Researcher: The target is coenzyme PQQ synthesis D from Paenibacillus: MKYARNVFIQTRILNDKTYAVKNNDVYLLDEVAYKIWSLLDGERTVDEVATAIAEEYKADKETVLGDVNEFIQELKDVDFIEVV

The starting binder is a nanobody, numbered sequentially along its chain: EVQLQASGGGLVQAGGSLRLSCAASGRGIRTRGMAWFRQAPGKEREFVTAIGWLGSRASYTDSVKGRFTISRDNAKNTVYLEMNSLKPEDTAVYYCATFRLVQYYDPESPSAMDYWGQGTQVTVSS

The two are predicted to dock like this:
Amino acid sequence: MKYARNVFIQTRILNDKTYAVKNNDVYLLDEVAYKIWSLLDGERTVDEVATAIAEEYKADKETVLGDVNEFIQELKDVDFIEVV
Amino acid sequence: EVQLQASGGGLVQAGGSLRLSCAASGRGIRTRGMAWFRQAPGKEREFVTAIGWLGSRASYTDSVKGRFTISRDNAKNTVYLEMNSLKPEDTAVYYCATFRLVQYYDPESPSAMDYWGQGTQVTVSS
């Protein structure tokens, strides 16, 4: 399954923290969470995203895949991503 | 739901060291950040430090920078707080807490946390 970022969300990095603005609401994104969200470009599968994260953080691929799937649900709940 | 168990507190002389642990269990714990707060008698609970997902970017309140180090063992879902060069002013109950990776509130506010541990007492004598 492929997901794409909600194009109406603007991001800013201030003092090493990543902020996302959706409508008038401001959110703070964890650093790894921001990287995952950024990789969800409508072209990558969830498996490809998990592979990239597992490589960068030297983590077990199957564990990361499970975590990414769980985090995708959080992103869907706040309308940060959509299904392509 | 998440359960948090903080441990490792105790009595130590000024200049000494302690290591706190926060063991987490429950569904959804791996996709949460973890933080330490502390509360001295008669004071409000205050932010000490936080660590993000997969051990990403740590942050510290100014009064503990250079003395305290937070780390995370993702396999054990456990966060550690290494406290060095302890001062009497560090005396407090230390609480661990979790926060979601996309947050609406200020992450250093207690209201940004969704689960809390019981706390462990740290006492630093002169």
């Amino acid at each position: 399954m492929k997901y794409a970022r909600n194009v109406f969300i603007q991001t800013r990095i201030l003092n090493d923290k990543t902020y996302a603005v959706k409508n008038n609401d401001v959110y703070l994104l964890d650093e790894v969470a921001y990287k995952i969200w950024s990789l969800l470009d409508g072209e990558r599968t969830v498996d490809e995203v998990a592979t990239a994260i597992a490589e960068e953080y030297k983590a077990d691929k199957e564990t990361v895949l499970g975590d990414v799937n769980e985090f995708i649900q959080e992103l869907k709940d706040v309308d940060f991503i959509e299904v392509v | 739901e998440v359960q948090l168990q903080a441990s490792g507190g105790g009595l130590v002389q000024a200049g000494g060291s302690l290591r706190l642990s926060c063991a987490a269990s429950g569904r959804g714990i791996r996709t949460r950040g973890m933080a330490w707060f502390r509360q001295a008698p008669g004071k409000e609970r205050e932010f000490v430090t936080a660590i993000g997902w997969l051990g990403s970017r740590a942050s510290y309140t100014d009064s503990v920078k250079g003395r305290f180090t937070i780390s995370r063992d993702n396999a054990k879902n456990t966060v550690y707080l290494e406290m060095n060069s302890l001062k009497p002013e560090d005396t407090a109950v230390y609480y661990c807490a979790t926060f979601r990776l996309v947050q609406y509130y200020d992450p250093e506010s207690p209201s940004a946390m969704d689960y809390w541990g019981q706390g462990t007492q740290v006492t630093v004598s002169s």

Modeller: Every structure and outcome here comes from computational prediction, with no measured affinity behind it.

Researcher: What's the predicted binding verdict on p.Gly52Leu, in the nanobody's CDR2?

Modeller: Very unfavorable: much weaker predicted binding. Gly52 only grazes the target's Asp30, and with leucine there the complex cannot be modelled with confidence. Glycine may be needed because there is little room for a side chain. The starting design remains the parent.

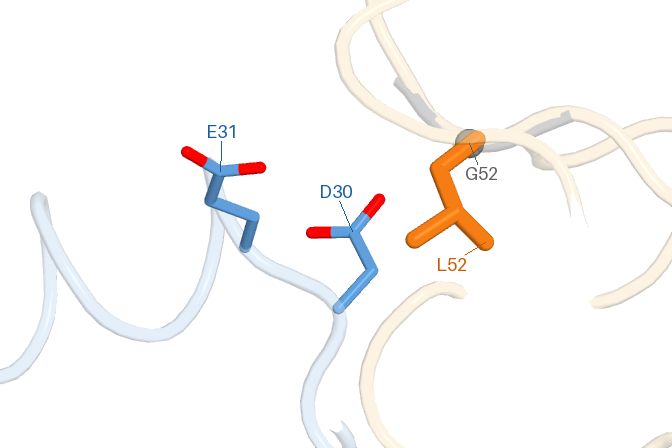
The p.Gly52Leu site with target Asp30 and Glu31, showing the old residue in gray, the new in orange and the target's in blue. Dashes in these pictures mark polar contacts in a single prediction; only those that persist from model to model count as bonds in the text.

Researcher: Will p.Leu101Ala, in CDR3, let the binder engage the target more strongly?

Modeller: Yes, more strongly in the prediction, so this candidate becomes the parent. Alanine keeps the backbone hydrogen bond with target Asp30 and the contact with Phe71, but gives up packing against Asp30 and a backbone bond to Glu74. Binder Arg30 gains contact with target Thr63, while binder Ser56 loses its bond to Asp30. These contacts don't readily explain the gain, though a smaller residue may fit more easily.

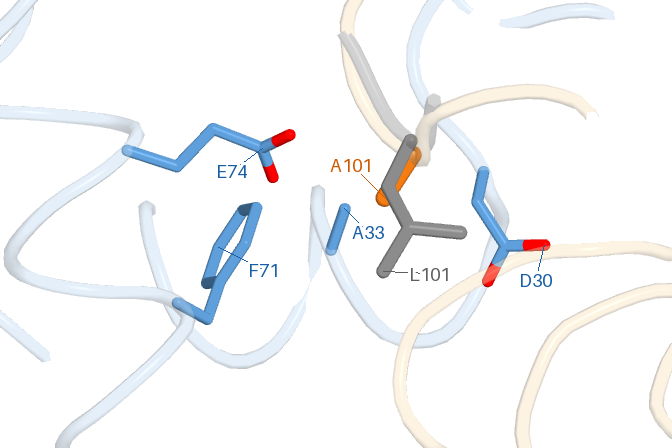
The p.Leu101Ala site with target Asp30, Ala33, Phe71 and Glu74.

Researcher: Identify the impact of p.Gly52Leu on this new parent.

Modeller: Predicted binding strength falls sharply. The light touch on target Asp30 again gives way to an unreliable pose, so shrinking binder residue 101 does not seem to make room at 52. Glycine stays.

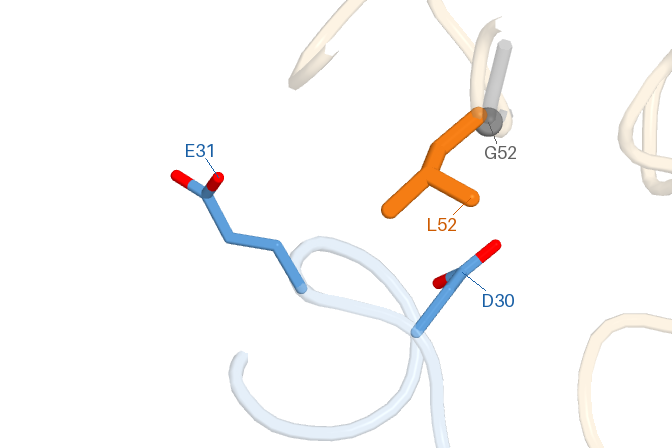
The p.Gly52Leu site with target Asp30 and Glu31.

Researcher: Assess whether p.Arg57Tyr, in CDR2, damages binding.

Modeller: It does; modelled binding suffers badly. Arginine forms salt bridges with target Asp16 and Glu31 and hydrogen-bonds to the Asp16 backbone. Tyrosine merely brushes Leu28, Asp30 and Glu31. Binder Ser56 regains its bond to Asp30, but binder Asp106 loses its salt bridge with target Lys17. This acidic patch appears to need a positive partner, and Arg57 stays.

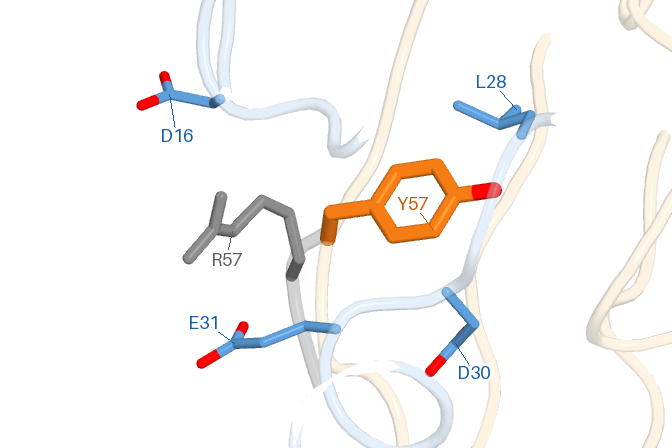
The p.Arg57Tyr site with target Asp16, Leu28, Asp30 and Glu31.

Researcher: Is it true that p.Leu54Val, also in CDR2, would leave binding unaffected?

Modeller: No, predicted binding drops steeply. Leucine rests against target Val32 and Tyr57, whereas the valine candidate has no dependable placement. Valine is also hydrophobic, but it is shorter and branches nearer the backbone, so it may not reach that surface. The parent keeps leucine.

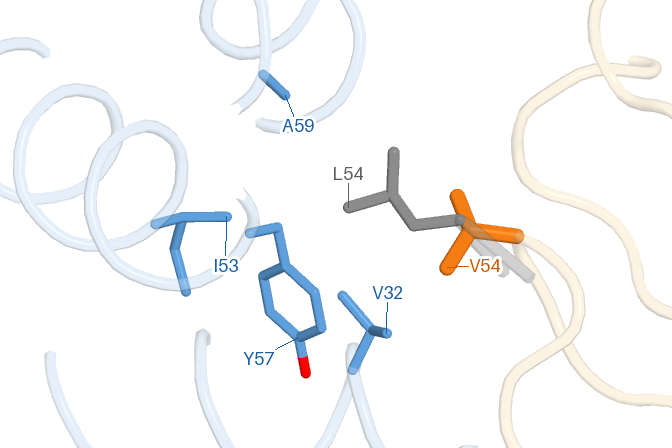
The p.Leu54Val site with target Val32, Ile53, Tyr57 and Ala59.

Researcher: Will the target be bound less tightly after p.Gly28Arg and p.Arg30Asn, in CDR1?

Modeller: Yes, less tightly by prediction. Asn30 still touches target Asp67, but a hydrogen bond replaces the salt bridge, and contact with Thr63 goes. Gly28 skims target Glu70, and Arg28 only skims Asp67, so the relocated charge seems a poor substitute. Binder Arg57 also loses its salt bridge to Asp16. The mutations can't be judged separately, and neither is kept.

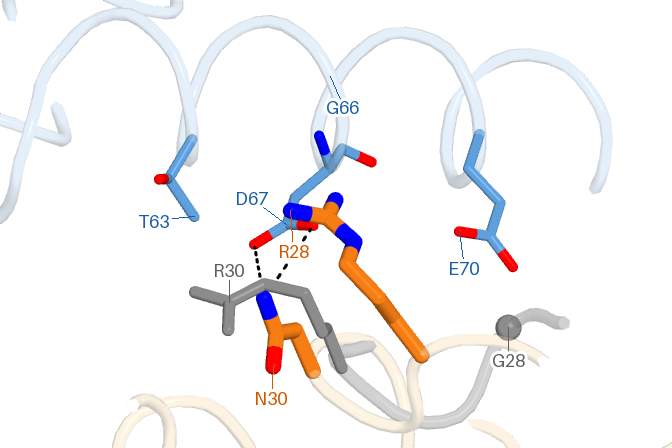
The p.Gly28Arg and p.Arg30Asn sites with target Thr63, Asp67 and Glu70.

Researcher: What's the verdict on p.Gln103Arg with p.Tyr104Arg, in CDR3?

Modeller: Favorable: stronger predicted binding, and both enter the parent. Arg103 keeps the backbone pairing with target Leu28 and now lies against that residue too. Arg104 retains tyrosine's contacts with Asp25 and Tyr27, trading a hydrogen bond to Tyr27 for a salt bridge with Asp25 and a bond to the Val26 backbone. Binder Trp53 loses touch with target Ala33. Long, positive side chains plausibly suit this strand and its acidic end, though the credit belongs to the pair.

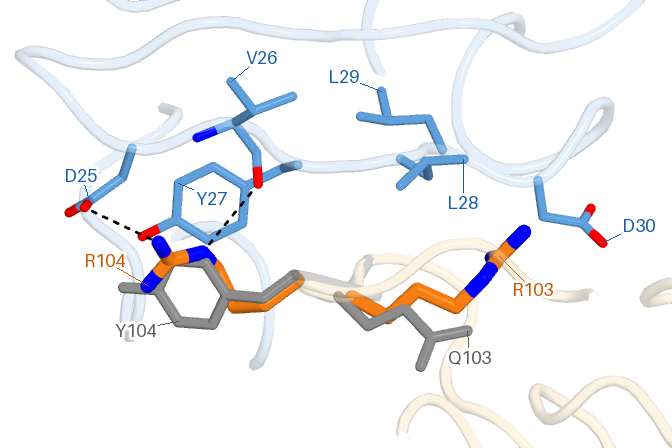
The p.Gln103Arg and p.Tyr104Arg sites along target Asp25 to Asp30.

Researcher: Will p.Ala101Trp with p.Arg104Tyr make the binder engage more strongly?

Modeller: No, far less strongly in the model, and both are dropped. No trustworthy pose emerges, so neither Ala101's contacts with target Asp30 and Phe71 nor Arg104's salt bridge has a clear counterpart. Earlier parents accommodate Tyr104, which makes tryptophan's bulk the likelier problem.

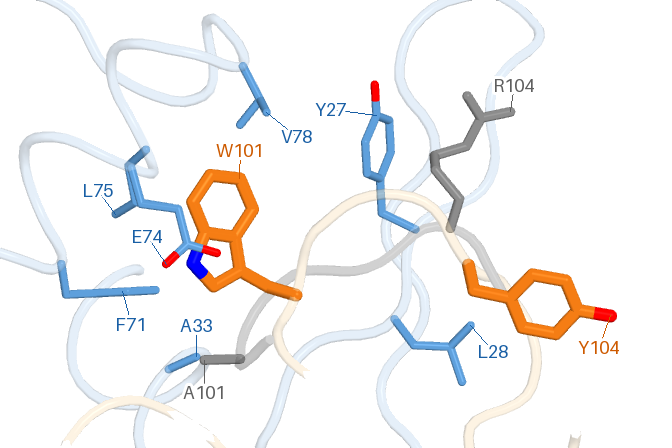
The p.Ala101Trp and p.Arg104Tyr mutations overlaid on the parent's pose, with target Tyr27, Leu28, Phe71 and Glu74.

Researcher: How does p.Glu108Tyr, further along CDR3, affect binding strength?

Modeller: It decreases in the prediction, so Glu108 stays. Glutamate forms a salt bridge with target Lys17, which neutral tyrosine hardly reaches. Binder Tyr105 gains contacts with target Tyr19 and Val26, but binder Asp106 loses its Lys17 bridge, Val102 its Tyr27 contact and Arg104 its Val26 bond. The charge may help position the whole loop.

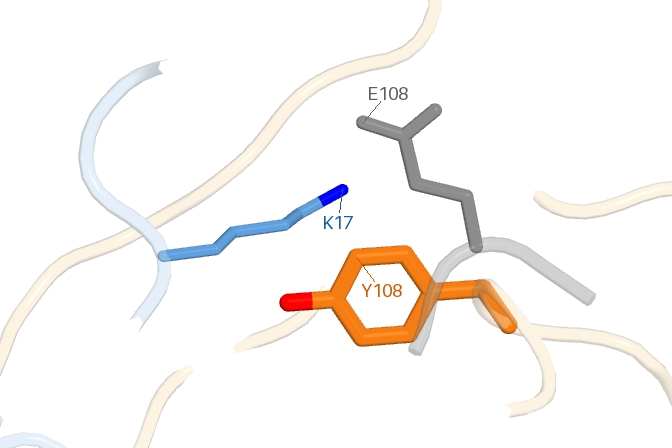
The p.Glu108Tyr site with target Lys17.

Researcher: Assess whether p.Arg100Gly with p.Ala101Leu harms binding.

Modeller: It does; predicted binding suffers greatly, and the parent stands. Arg100 only fleetingly meets target Glu74, and glycine makes no lasting contact. Leu101 adds packing against Asp30, and binder Trp53 regains target Ala33. The contacts don't account for so large a loss. Leucine already compares poorly with alanine, and glycine may also loosen CDR3.

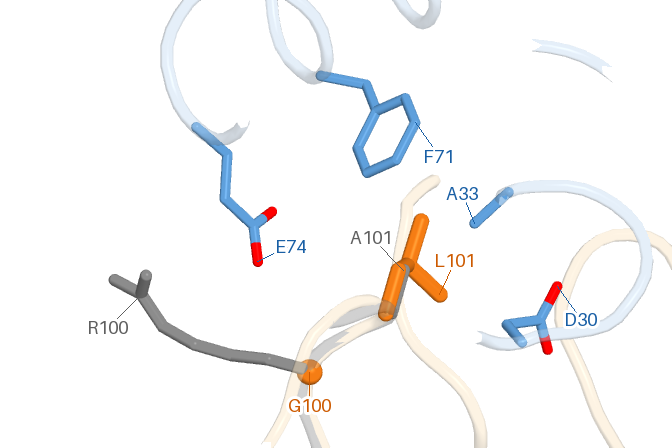
The p.Arg100Gly and p.Ala101Leu sites with target Asp30, Phe71 and Glu74.

Researcher: Would p.Gly52Asp with p.Ala101Leu leave binding unaffected?

Modeller: No, computed binding drops a long way, and neither carries forward. Asp52 puts a negative charge beside target Asp30, probably adding repulsion to crowding, while Leu101 again presses against that residue. Binder Arg30, Trp53 and Ser56 lose contact with target Thr63, Phe71 and Glu31, respectively. Both mutations may contribute.

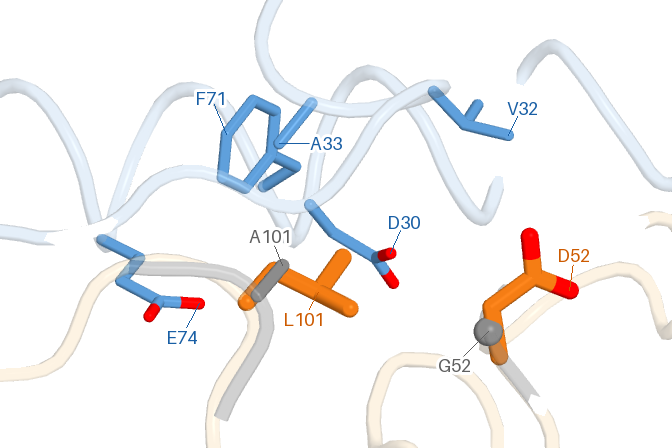
The p.Gly52Asp and p.Ala101Leu sites with target Asp30, Val32, Phe71 and Glu74.

Researcher: Will the target be held less tightly after p.Gly52Leu with p.Arg103Lys?

Modeller: Yes, much less tightly, as modelled, so the parent is unchanged. Leu52 now lies against target Asp30. Lys103 keeps arginine's Leu28 contacts and adds a salt bridge to Asp30. Binder Arg100 settles against target Glu74, but binder Glu108 loses its Lys17 bridge. Leu52 is the likelier cause, given its effect alone.

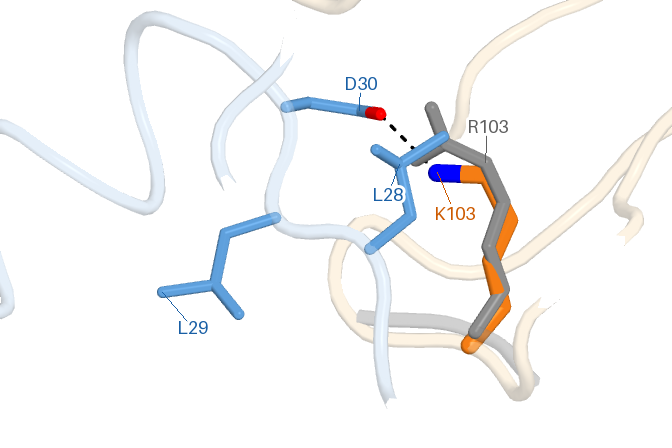
The p.Arg103Lys site with target Leu28, Leu29 and Asp30.

Researcher: What's the verdict on p.Trp53Ile, in CDR2, with p.Arg104Tyr?

Modeller: Unfavorable: weaker predicted binding, and neither is retained. Ile53 keeps the backbone bond to target Asp30 and the contacts with Val32 and Phe71, but packs against Asp30 in place of Ile36 and Asp67. Tyr104 gives up the Asp25 salt bridge and Val26 bond. Binder Thr31 and Leu54 gain contacts, while Ser56 and Val102 lose some. Reduced coverage of the target's helices and the lost charge could both matter.

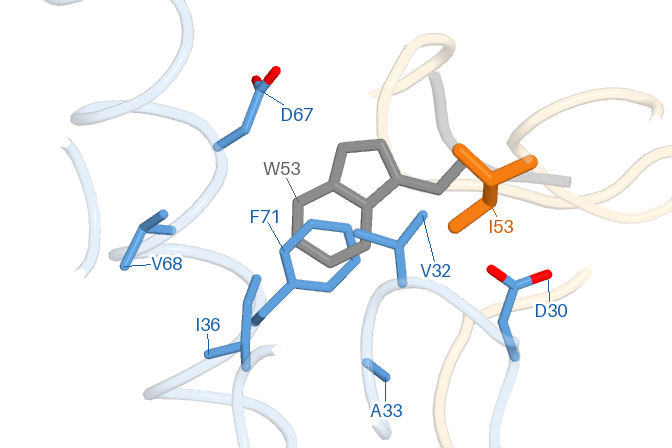
The p.Trp53Ile site with target Asp30, Val32, Ile36, Asp67 and Phe71.

Researcher: Will p.Val102Ile, in CDR3, let the binder engage more strongly?

Modeller: Yes, predicted binding strengthens, making this the parent. Valine contacts target Tyr27, Phe71 and Phe80. Isoleucine keeps Tyr27 and Phe71 and reaches Leu29 and Leu75 in place of Phe80. Its extra carbon probably fills the hydrophobic space between strand and helix more fully.

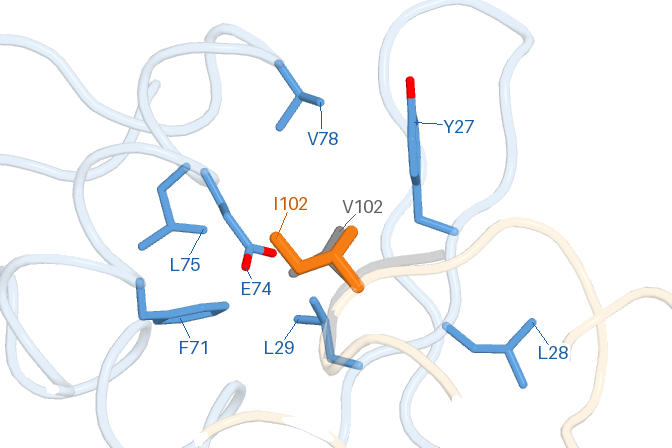
The p.Val102Ile site with target Tyr27, Leu29, Phe71 and Leu75.

Researcher: Identify the impact of p.Gly52Leu with p.Tyr105Pro, in CDR3.

Modeller: Predicted binding strength decreases greatly, and both are discarded. Pro105 nestles against target Tyr19 and Val26, where tyrosine only grazes Leu28, and binder Ser56 gains target Tyr57. However, Leu52 presses on Asp30, and binder Trp53 loses its backbone bond there. Binder Arg104's bond to Val26 and Asp106's bridge to Lys17 also go. With Leu52 present, proline's own effect is unclear.

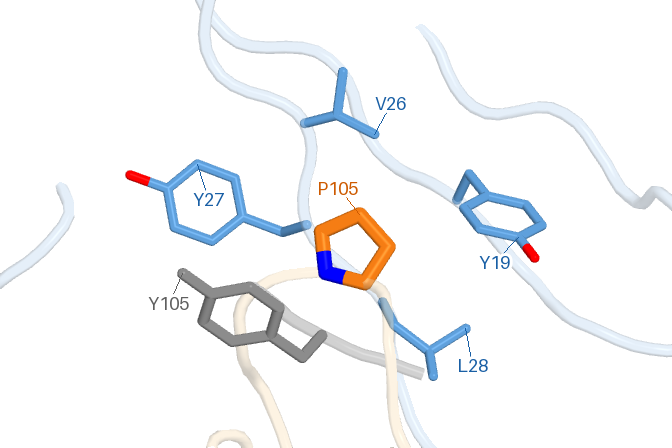
The p.Tyr105Pro site with target Tyr19, Val26, Tyr27 and Leu28.

Researcher: Assess whether p.Gly52Leu with p.Gly55Leu, both in CDR2, damages binding.

Modeller: It does, severely in the prediction, and the parent stays. Binder residue 55 makes no stable target contact in either form. Leu52 again sits against Asp30, and Trp53's backbone bond disappears, although binder Ile102 gains target Glu74 and Phe80, and Arg103 bridges to Asp30. Crowding at 52 may be enough, leaving the effect at 55 unresolved.

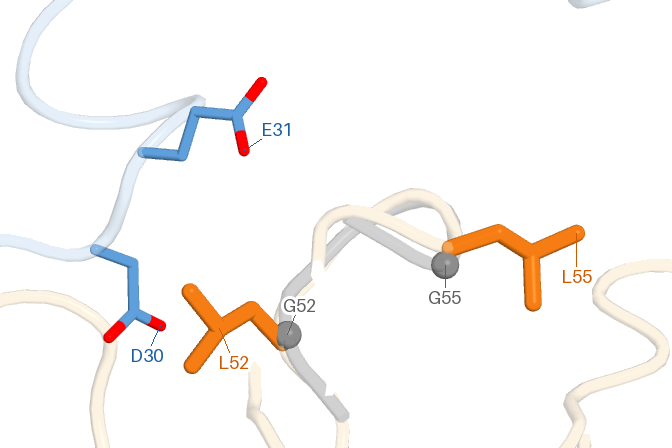
The p.Gly52Leu and p.Gly55Leu sites with target Asp30 and Glu31.

Researcher: Which design comes out best overall?

Modeller: The one carrying p.Leu101Ala, p.Val102Ile, p.Gln103Arg and p.Tyr104Arg. It has a confidently modelled interface and is predicted to bind far better than the start: EVQLQASGGGLVQAGGSLRLSCAASGRGIRTRGMAWFRQAPGKEREFVTAIGWLGSRASYTDSVKGRFTISRDNAKNTVYLEMNSLKPEDTAVYYCATFRAIRRYDPESPSAMDYWGQGTQVTVSS

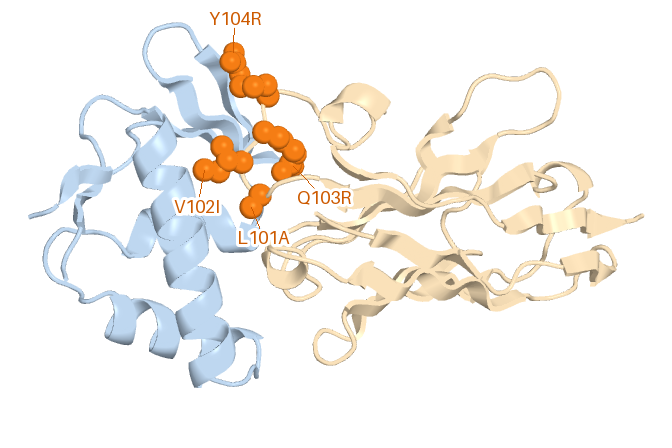
The final complex, with the target pale blue, the binder pale orange and side chains that differ from the start as orange spheres.

Researcher: What does this target want from a binder?

Modeller: The predictions favor a CDR3 whose backbone pairs with target Leu28 and Asp30, with a small alanine at binder position 101 and isoleucine at 102 filling the hydrophobic space beside it. In CDR2, they favor Leu54 against target Val32 and Tyr57, and probably the broad ring of Trp53 against the helices.

They also favor complementary charges: binder Arg57 by target Glu31 and Asp16, and acidic residues at 106 and 108 near target Lys17. Arg30 by target Asp67, and Arg103 and Arg104 along the strand, look helpful too, though that evidence comes from paired mutations.

Avoid leucine or aspartate in place of Gly52, bulk at 101, a shorter side chain at 54, and neutral replacements at 57 or 108. Extra contacts alone do not guarantee stronger predicted binding, especially around target Asp30, where space appears tight.